# Covering a helical face of a TrfB-type repressor, change by change

The surface at stake is mostly helical. Target Glu14, Gly29, Ala32, Lys35, Ile36 and Gln40 lie under the antibody's heavy chain, and target Leu7, Ile45 and Asn49 under its light chain. Pro43, Ala46 and Glu50 sit between them, so the patch mixes oily side chains with acidic and polar ones.

The target is the TrfB transcriptional repressor protein domain-containing protein from Burkholderiaceae. The binder is an antibody Fv, with heavy-chain residues marked H: and light-chain residues marked L:, numbered sequentially along each chain. The structures are predicted, and the verdicts on binding are computed from them, not measured; whether any design really binds is unknown.

Target sequence: MADIDALSPALLTEHEFDLAIVGRRFSEGNVALAKIVLCQGTPVIAVANEHGVPRQQLHRVVDSILSAHRAQARIPDNWVRATVVGPPAEVKKFNARMENLLRKLRK

Starting design: VH: QVQLQQSGADLVRPGASVKLSCTASGFNFSISSIHWVKQRPEQGLEWIGRIGIYNGNTKYAPKFQDKATLTADTSSNTAYLQLSSLTSEDTAVYYCGRGALIDSWGQGTTLTVSS VL: DIVMTQSQKLMSTSVGDRVSITCKASQIIDKNVAWYQQKPGQSPKPLIYLASNRFTGVPDRFTGSGSGTDFTLTINNVQSDDLADYFCLQTKSVRRTFGAGTKLELK

In silico complex, binder last:
Amino acid sequence: MADIDALSPALLTEHEFDLAIVGRRFSEGNVALAKIVLCQGTPVIAVANEHGVPRQQLHRVVDSILSAHRAQARIPDNWVRATVVGPPAEVKKFNARMENLLRKLRK
Amino acid sequence: QVQLQQSGADLVRPGASVKLSCTASGFNFSISSIHWVKQRPEQGLEWIGRIGIYNGNTKYAPKFQDKATLTADTSSNTAYLQLSSLTSEDTAVYYCGRGALIDSWGQGTTLTVSS
Amino acid sequence: DIVMTQSQKLMSTSVGDRVSITCKASQIIDKNVAWYQQKPGQSPKPLIYLASNRFTGVPDRFTGSGSGTDFTLTINNVQSDDLADYFCLQTKSVRRTFGAGTKLELK
């Protein structure tokens, strides 16, 4: 995983990053800092020090996003990401349908 | 490629204000930070401050707290350094730099304050 | 604020030599130091971050070392192109501070 004391090449494209966080609840600030780490390749400790946030806190966010990315690695190339706005029950139904379709593709 | 293009040399009178610009390309400006650095020939490099673009938060060295104002415009990918109440002490080259490790530097803007 | 002291203002060397430039922090900053090279009429160029990591494109004859308060930039097999000013920067605190610089000249 990211080594806070070494040069870390960018692990994700911005597109991959944006896909990994869809439908997840991260603060706007945590998203910005994690993107610097994962998309620009700046070590966690350097980003945390510059922004005055705890290193461990940022590391946890970075790890969470990487885990989401790995889980999404099996998503077919022809699927798209979209943000949906609607009544909670309808959004829940939509998400359940998409999860079911993905599960069928994984067998 | 990452680039920081700074505004051209400026000659101003004491007491005036000036606004120096730093235009970014080749990276995601909206989440980045921009640092500003002053250099007088015999004083080396002095860190002025930085602005976090995503939230606009600024931090200044104590010496520059009442001298400098950092702003940014995400629509034009440009960061600004405003210097007020200019004196001959403000004659210097001013650099902008990207990110926590200041891993890319602009070409510098020479400011001359003279009567 | 954290003071960075470069006690060597000027160092004379010869092509092929090994030179060591020192930087001392006024408090413990772990490995949070960067080094920059500046030639006359040019902007600073990044060399080292987090005490010992080279930025991309920096020749391996440039090495950094140290932790805590004492840091060293070592240039092995000095080339004429290496004659420049060298600055350390602490990256521990949001309020960055530079050392006063060390000028490396021939002879």

Each step below tests its changes on the running best, which at first is the starting design.

## H:Y54I/H:L101I

Problem: H:Tyr54, in CDR-H2, lies against target Gly29 and Ala32. H:Leu101, in CDR-H3, lies against target Pro43 and Ala46. What happens when both become isoleucine?

Solution: The pair is expected to hurt badly, so the starting design remains the running best. The model finds no trustworthy placement for either isoleucine, and the two effects cannot be separated. Isoleucine is still oily, so a change of shape may matter more here than a change of polarity.

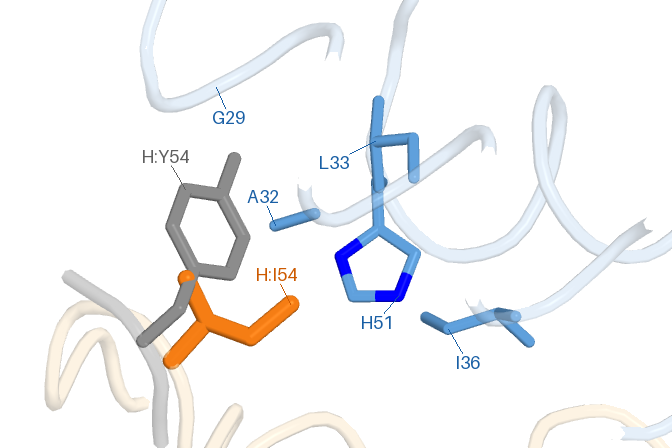
Close-up of H:Y54I near target Gly29, Ala32, Leu33, Ile36 and His51, with the old side chain gray, the new one orange and the target's residues blue. Here and below, any dashes link polar atoms that lie close in one sampled model; some don't hold up in repeat predictions, and the text doesn't count them.

## H:S32A/L:N32L

Problem: Two polar residues each hold a hydrogen bond: H:Ser32 in CDR-H1 with target Gln40, and L:Asn32 in CDR-L1 with target Asn49. Can alanine and leucine take their places?

Solution: This step is expected to hurt, and the running best is unchanged. H:Ala32 has no steady contact with the target, while L:Leu32 leans on target Ile45. Both hydrogen bonds are gone, and one new oily contact probably does not repay them.

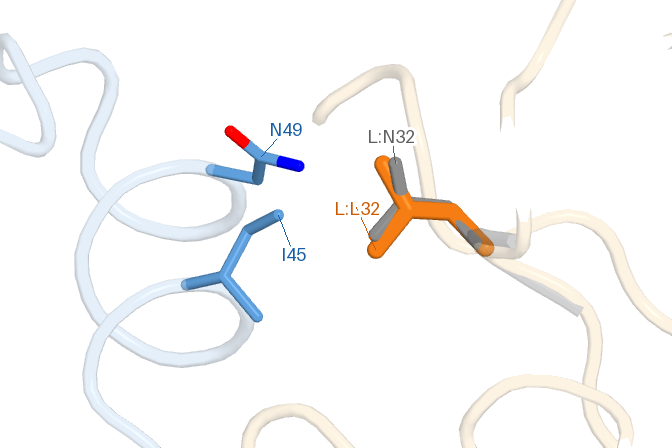
Close-up of L:N32L beside target Ile45 and Asn49.

## H:S33T/H:G52F

Problem: H:Ser33 in CDR-H1 hydrogen-bonds to target Glu50, while H:Gly52 in CDR-H2 has no steady contact. What do threonine at 33 and phenylalanine at 52 bring?

Solution: Together they are expected to help, and the design carrying both becomes the running best. H:Thr33 keeps the bond to Glu50 and also rests against it. H:Phe52 covers target Ala32, Leu33, Ile36 and His51, although H:Ile31 lets go of Ile36. The likely gain is oily and aromatic surface where glycine offered none, but the step does not separate the two changes.

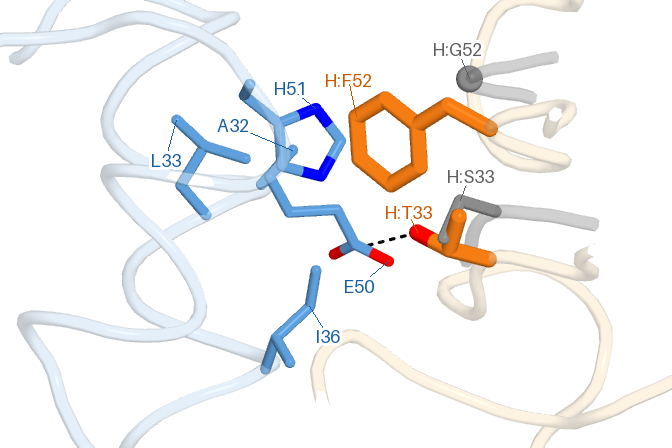
Close-up of H:G52F and H:S33T with target Ala32, Leu33, Ile36, Glu50 and His51.

## L:F55Q/L:V94G

Problem: In the running best, L:Phe55 of CDR-L2 sits against target Leu7, and L:Val94 of CDR-L3 against target His51. Does the interface tolerate glutamine at 55 and glycine at 94?

Solution: The changes are expected to hurt badly and are not carried forward. L:Gln55 finds no steady partner, and L:Gly94 only grazes Asn49 and Glu50. H:His35 also loses its packing against Glu50, and L:Thr91 its backbone hydrogen bond to Asn49. A plausible reason is the loss of oily side-chain surface at both positions.

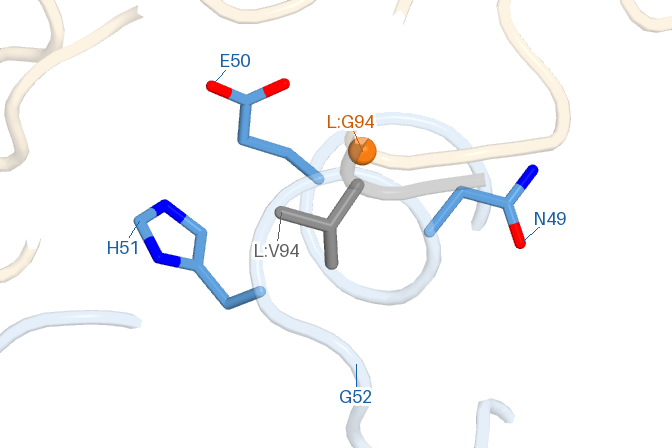
Close-up of L:V94G near target Asn49, Glu50, His51 and Gly52.

## L:L50A/L:V94Y

Problem: L:Leu50 in CDR-L2 covers target Pro43 and Ile45, and L:Val94 again touches target His51. What if the first shrinks to alanine and the second grows to tyrosine?

Solution: A large loss is expected, and the running best stands. Neither new residue is placed reliably, so there are no new contacts to compare. Alanine has much less oily surface to offer Pro43 and Ile45, which may be part of the cost; the share due to tyrosine is unknown.

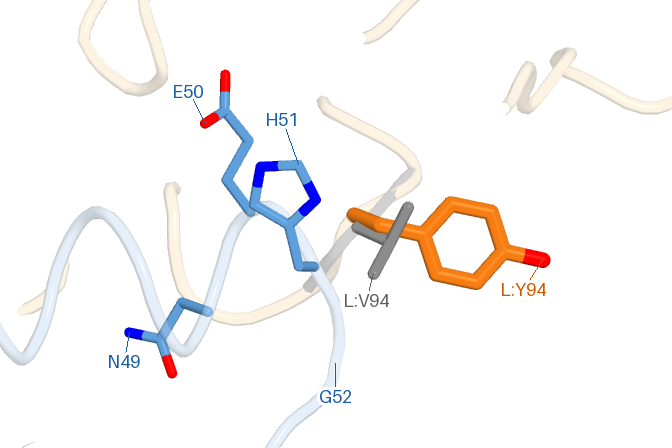
Close-up of L:V94Y, laid onto the earlier design's pose, with target Asn49, Glu50, His51 and Gly52.

## H:Y54K/L:Y49M

Problem: H:Tyr54 now hydrogen-bonds to target Glu28 and lies against it and Ala32. L:Tyr49, a framework residue, touches target Ala6 and Leu7 and hydrogen-bonds to the backbone of Leu7. How do lysine at H:54 and methionine at L:49 fare?

Solution: They are expected to hurt badly, and neither is kept. The modelled placement cannot be trusted, so any contacts are unknown. Lysine's charge is opposite to that of Glu28, so charge alone does not explain the result. Methionine has no hydroxyl to renew the bond at Leu7, which may contribute.

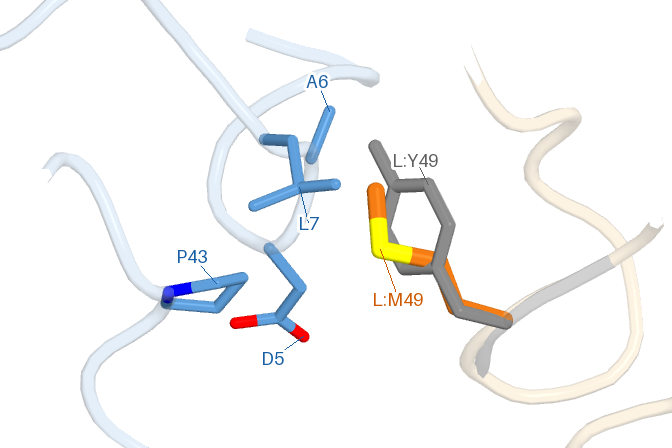
Close-up of L:Y49M, laid onto the earlier design's pose, with target Asp5, Ala6, Leu7 and Pro43.

## L:K92T/L:V94Q

Problem: Within CDR-L3, L:Lys92 just brushes target Asn49, and L:Val94 sits against target His51. What follows from threonine at 92 and glutamine at 94?

Solution: This step is expected to help, and its design is the new running best. L:Thr92 still only brushes Asn49, while L:Gln94 reaches both His51 and Gly52. The longer, polar glutamine may suit this edge better than valine, though the part played by L:K92T is not isolated.

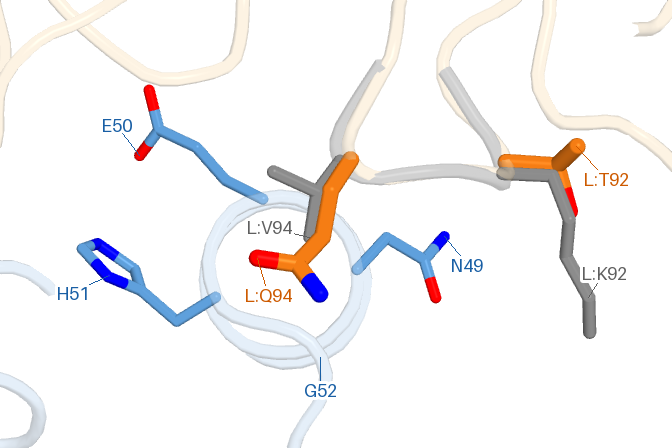
Close-up of L:V94Q and L:K92T near target Asn49, Glu50, His51 and Gly52.

## L:N32H/L:Y49L

Problem: L:Asn32 hydrogen-bonds to target Asn49. L:Tyr49 touches target Ala6 and Leu7 and bonds to the backbone of Leu7. Will histidine and leucine serve instead?

Solution: They are expected to hurt badly, leaving the running best as it was. Neither residue settles into a dependable position in the model. Leucine lacks tyrosine's hydroxyl and so cannot remake the bond at Leu7, a likely but unproven part of the loss.

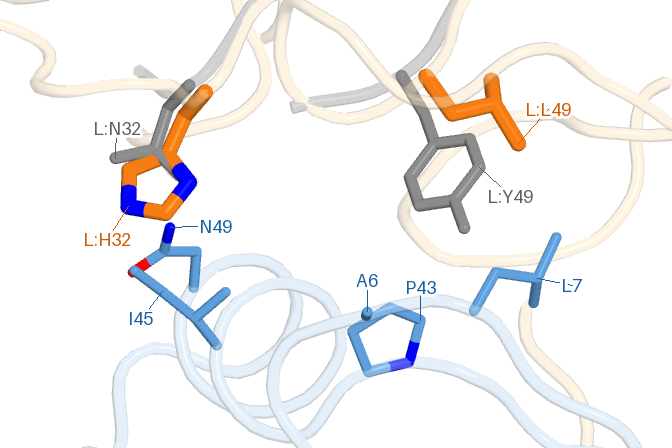
Close-up of L:N32H and L:Y49L, laid onto the earlier design's pose, with target Ala6, Leu7, Pro43, Ile45 and Asn49.

## H:S32T/H:T33I

Problem: Side by side in CDR-H1, H:Ser32 hydrogen-bonds to target Gln40, and H:Thr33 both bonds to and rests against target Glu50. What if they become threonine and isoleucine?

Solution: The outcome is expected to be much worse, and both changes are dropped. No reliable contacts can be read for either one. Threonine keeps a hydroxyl at 32, but isoleucine has none at 33, so the lost bond to the acidic Glu50 is the more obvious suspect.

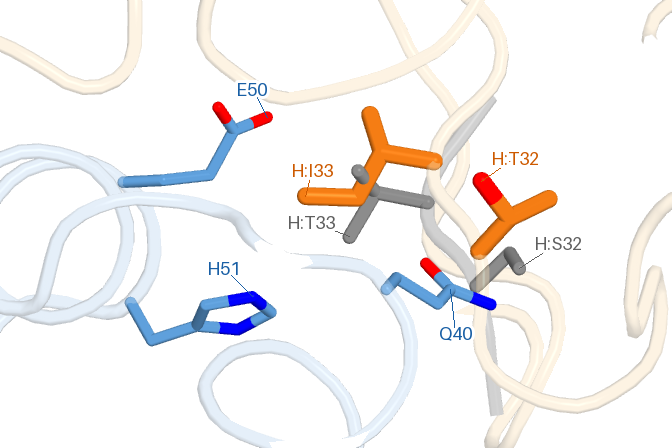
Close-up of H:T33I and H:S32T with target Gln40, Glu50 and His51.

## L:Y49F/L:R96K

Problem: L:Tyr49 contacts target Ala6 and Leu7, with a hydrogen bond to the backbone of Leu7. L:Arg96 in CDR-L3 lies against target Glu50. Are phenylalanine and lysine, both close relatives, good enough?

Solution: Even these mild swaps are expected to hurt badly, and the running best holds. L:Phe49 now rests on Pro43 instead, and L:Lys96 hardly meets Glu50, while H:His35 loses its packing there too. Lysine keeps the positive charge, so the weaker contact with Glu50 and the missing tyrosine hydroxyl are likelier reasons than charge.

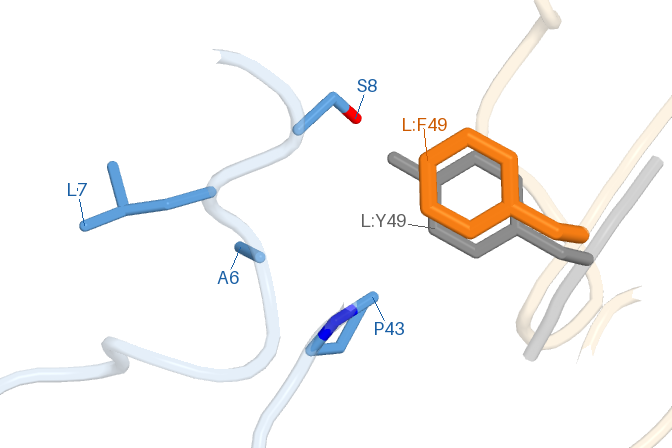
Close-up of L:Y49F near target Ala6, Leu7, Ser8 and Pro43.

## H:R50P/H:Y54L

Problem: In CDR-H2, H:Arg50 hydrogen-bonds to the backbone of target Glu50. H:Tyr54 bonds to target Glu28 and lies against it and Ala32. What do proline and leucine do there?

Solution: Together they are expected to hurt badly, and the running best is kept. The model gives no firm position for either. Proline has no polar side chain with which to replace arginine's bond, which may be a major cost, but this step alone cannot clear leucine.

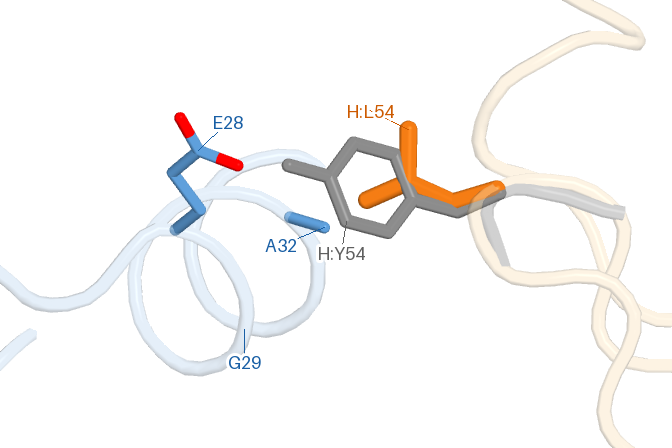
Close-up of H:Y54L, laid onto the earlier design's pose, with target Glu28, Gly29 and Ala32.

## H:S32K/L:T92N

Problem: H:Ser32 still holds its hydrogen bond to target Gln40, and L:Thr92 lightly touches target Asn49. What happens with lysine at H:32 and asparagine at L:92?

Solution: Binding is expected to suffer badly, so neither change is carried on. Contacts for both newcomers remain unresolved. Lysine is long and charged where serine is small and neutral, which may fit poorly beside Gln40; the effect of asparagine is not isolated.

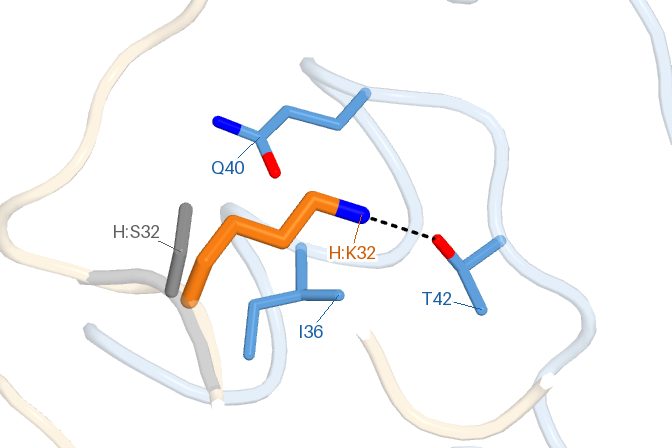
Close-up of H:S32K near target Ile36, Gln40 and Thr42.

## H:F27N/H:I31T

Problem: H:Phe27, in CDR-H1, makes no steady contact with the target, while H:Ile31 rests against target Lys35. Can asparagine and threonine stand in?

Solution: The pair is expected to hurt badly, and the running best does not move. Neither replacement is confidently placed. Both changes trade an oily side chain for a polar one, which may be the trouble, yet the contacts do not show why H:27 would matter.

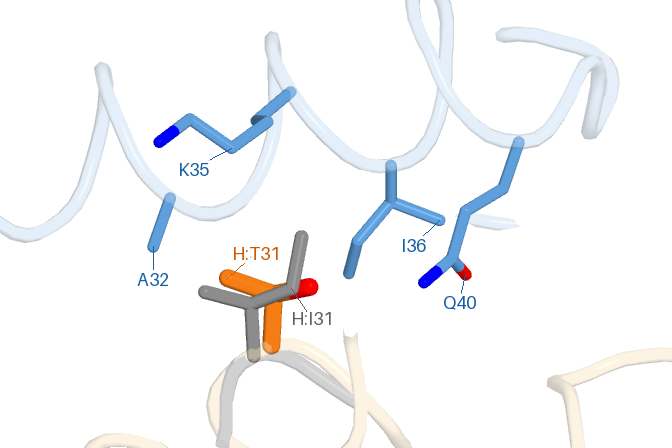
Close-up of H:I31T, laid onto the earlier design's pose, with target Ala32, Lys35, Ile36 and Gln40.

## H:Y54L/L:S93N

Problem: H:Tyr54 hydrogen-bonds to target Glu28 and lies against it and Ala32. L:Ser93, in CDR-L3, skims target Asn49. What is the effect of leucine at H:54 combined with asparagine at L:93?

Solution: This combination is expected to help, and it becomes the running best. H:Leu54 gives up the hydrogen bond but still lies along Glu28, and L:Asn93 skims Glu50 as well as Asn49. H:Ile31 gains Ala32 and L:Gln94 gains Glu50, while H:His35 loses packing on Glu50 and H:Phe52 loses Leu33. With gains and losses so mixed, the contacts do not settle the reason. They do suggest that leucine at H:54 was not what sank the earlier pairing with H:R50P.

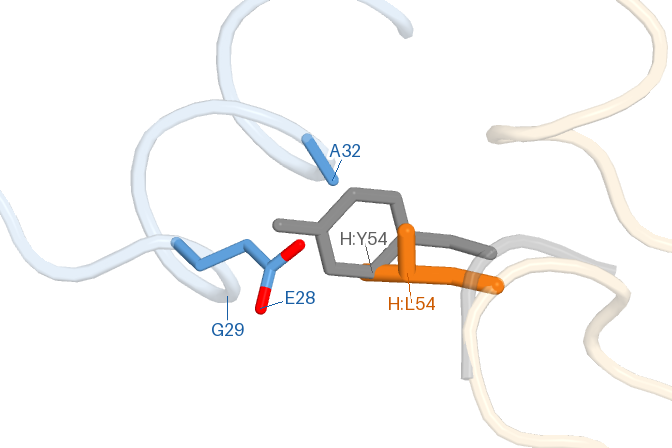
Close-up of H:Y54L with target Glu28, Gly29 and Ala32.

## H:G99V/L:Y49F

Problem: H:Gly99 in CDR-H3 comes only lightly near target Glu50, and L:Tyr49 now rests on target Pro43. What do valine and phenylalanine change?

Solution: They are expected to hurt, and the running best is retained. H:Val99 skims Gln40, Thr42 and Glu50, and L:Phe49 keeps its place on Pro43. The contacts therefore do not explain the loss; valine's extra bulk in place of glycine is one possibility.

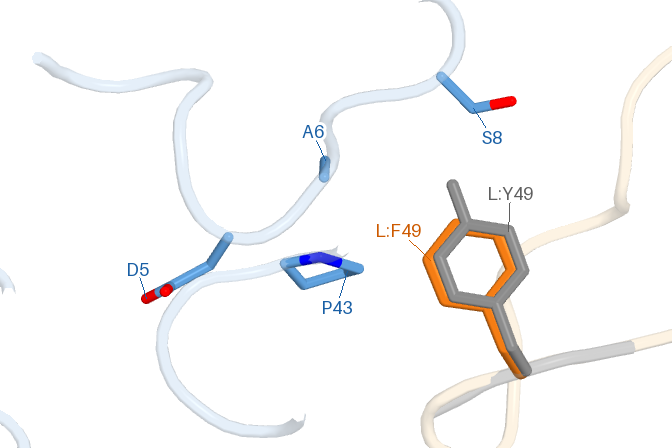
Close-up of L:Y49F near target Asp5, Ala6, Ser8 and Pro43.

## H:L54Y/H:A100G

Problem: H:Leu54 lies along target Glu28. H:Ala100, in CDR-H3, rests against target Ala46 and Glu50 and makes a backbone hydrogen bond to Glu50. What if 54 returns to tyrosine and 100 becomes glycine?

Solution: The result is expected to be worse, and both changes are set aside. H:Tyr54 recovers its bond to Glu28, adds one through its own backbone and reaches Ala32 again, and H:Phe52 regains Leu33. H:Gly100 keeps only the backbone bond, and L:Thr91 loses its own to Asn49. The missing alanine methyl may outweigh what tyrosine recovers.

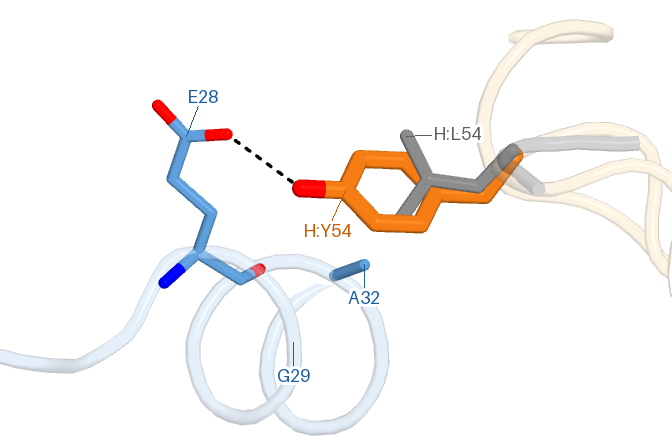
Close-up of H:L54Y with target Glu28, Gly29 and Ala32.

## H:S32I/L:Y49M

Problem: H:Ser32 hydrogen-bonds to target Gln40, and L:Tyr49 rests on target Pro43. How do isoleucine and methionine compare?

Solution: They are expected to hurt, so the running best continues unchanged. H:Ile32 merely grazes Gln40, although H:Ile31 gains Ile36, and L:Met49 still rests on Pro43. An oily side chain cannot replace serine's hydrogen bond to Gln40, the likeliest reason visible here.

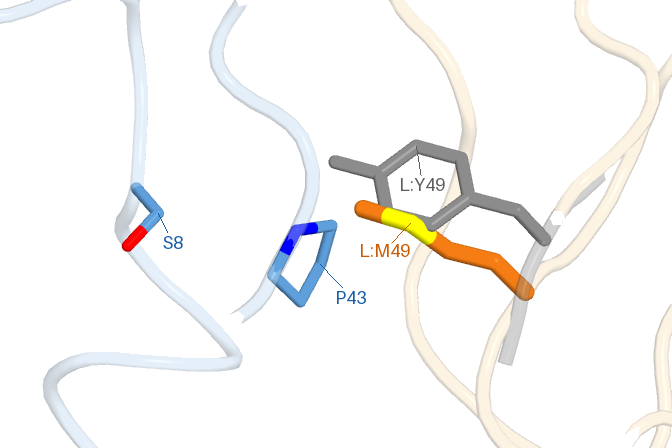
Close-up of L:Y49M near target Ser8 and Pro43.

## H:L101F/L:Y49H

Problem: H:Leu101 lies against target Pro43 and Ala46, with L:Tyr49 close by on Pro43. What do phenylalanine and histidine do in their places?

Solution: The pair is expected to hurt badly and is not adopted. H:Phe101 keeps both of leucine's contacts, but L:His49 only skims Leu7 and Pro43. Histidine is more polar than tyrosine, and may suit this oily spot less well, though that hardly accounts for so large a loss.

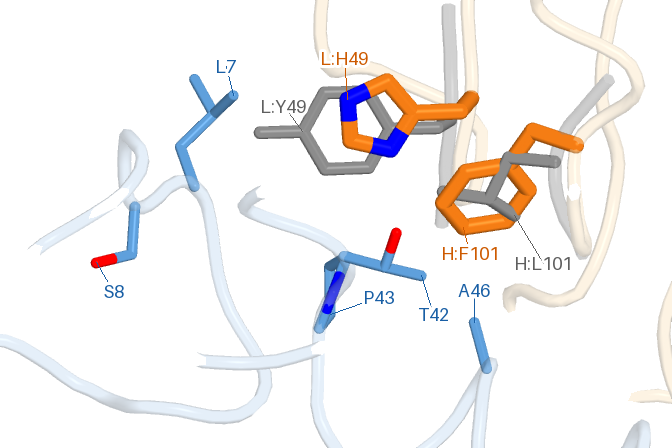
Close-up of H:L101F and L:Y49H with target Leu7, Ser8, Thr42, Pro43 and Ala46.

## The design that remains

The overall best is the running best from the H:Y54L/L:S93N step. It carries H:S33T/H:G52F/H:Y54L and L:K92T/L:S93N/L:V94Q, and is expected to bind far better than the starting design.

Final design: VH: QVQLQQSGADLVRPGASVKLSCTASGFNFSISTIHWVKQRPEQGLEWIGRIFILNGNTKYAPKFQDKATLTADTSSNTAYLQLSSLTSEDTAVYYCGRGALIDSWGQGTTLTVSS VL: DIVMTQSQKLMSTSVGDRVSITCKASQIIDKNVAWYQQKPGQSPKPLIYLASNRFTGVPDRFTGSGSGTDFTLTINNVQSDDLADYFCLQTTNQRRTFGAGTKLELK

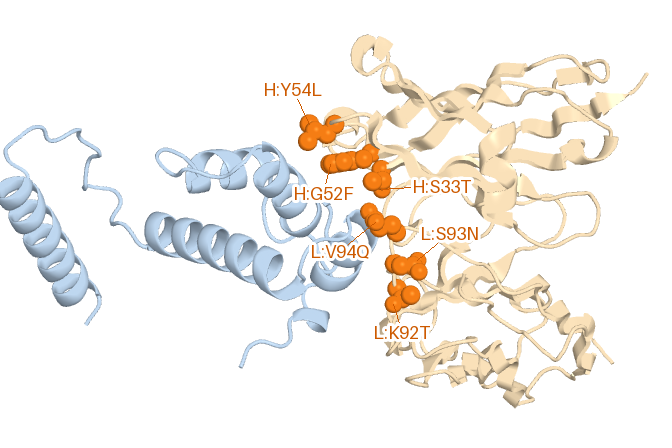
The whole final complex, with the target pale blue, the binder pale orange and the side chains that differ from the start shown as orange spheres.

## What this target wants from a binder

The predictions favor polar partners for the target's polar residues. H:32 does best as serine, bonded to Gln40: alanine, threonine, lysine and isoleucine all appear in steps expected to hurt, though always beside another change. At H:33, threonine both bonds to and rests against Glu50. H:Arg50 bonds to that residue's backbone, and L:Asn32 bonds to Asn49; their replacements fared poorly, again only in pairs.

Between these bonds, the surface favors well-fitted oily contact. H:Phe52 meets His51, H:Ile31 meets Ala32 and Lys35, H:Ala100 and H:Leu101 cover Ala46, and L:Leu50 covers Pro43 and Ile45. Similar oiliness is not enough, since isoleucine and phenylalanine at H:101 both came with expected losses. At H:54, leucine along Glu28 belongs to the best design, but its success was never tested alone.

On the light chain, L:Tyr49 is worth keeping: phenylalanine, methionine, leucine and histidine all appear in losing pairs, even where contact with Pro43 survived. L:94 favors glutamine, which reaches Glu50, His51 and Gly52, over the valine, glycine or tyrosine tried there.

What to avoid, as far as paired changes can show, is losing the bonds to Gln40, Asn49 and Glu50, trimming the side chains that cover Pro43 and Ala46, or assuming that a close chemical relative will fit.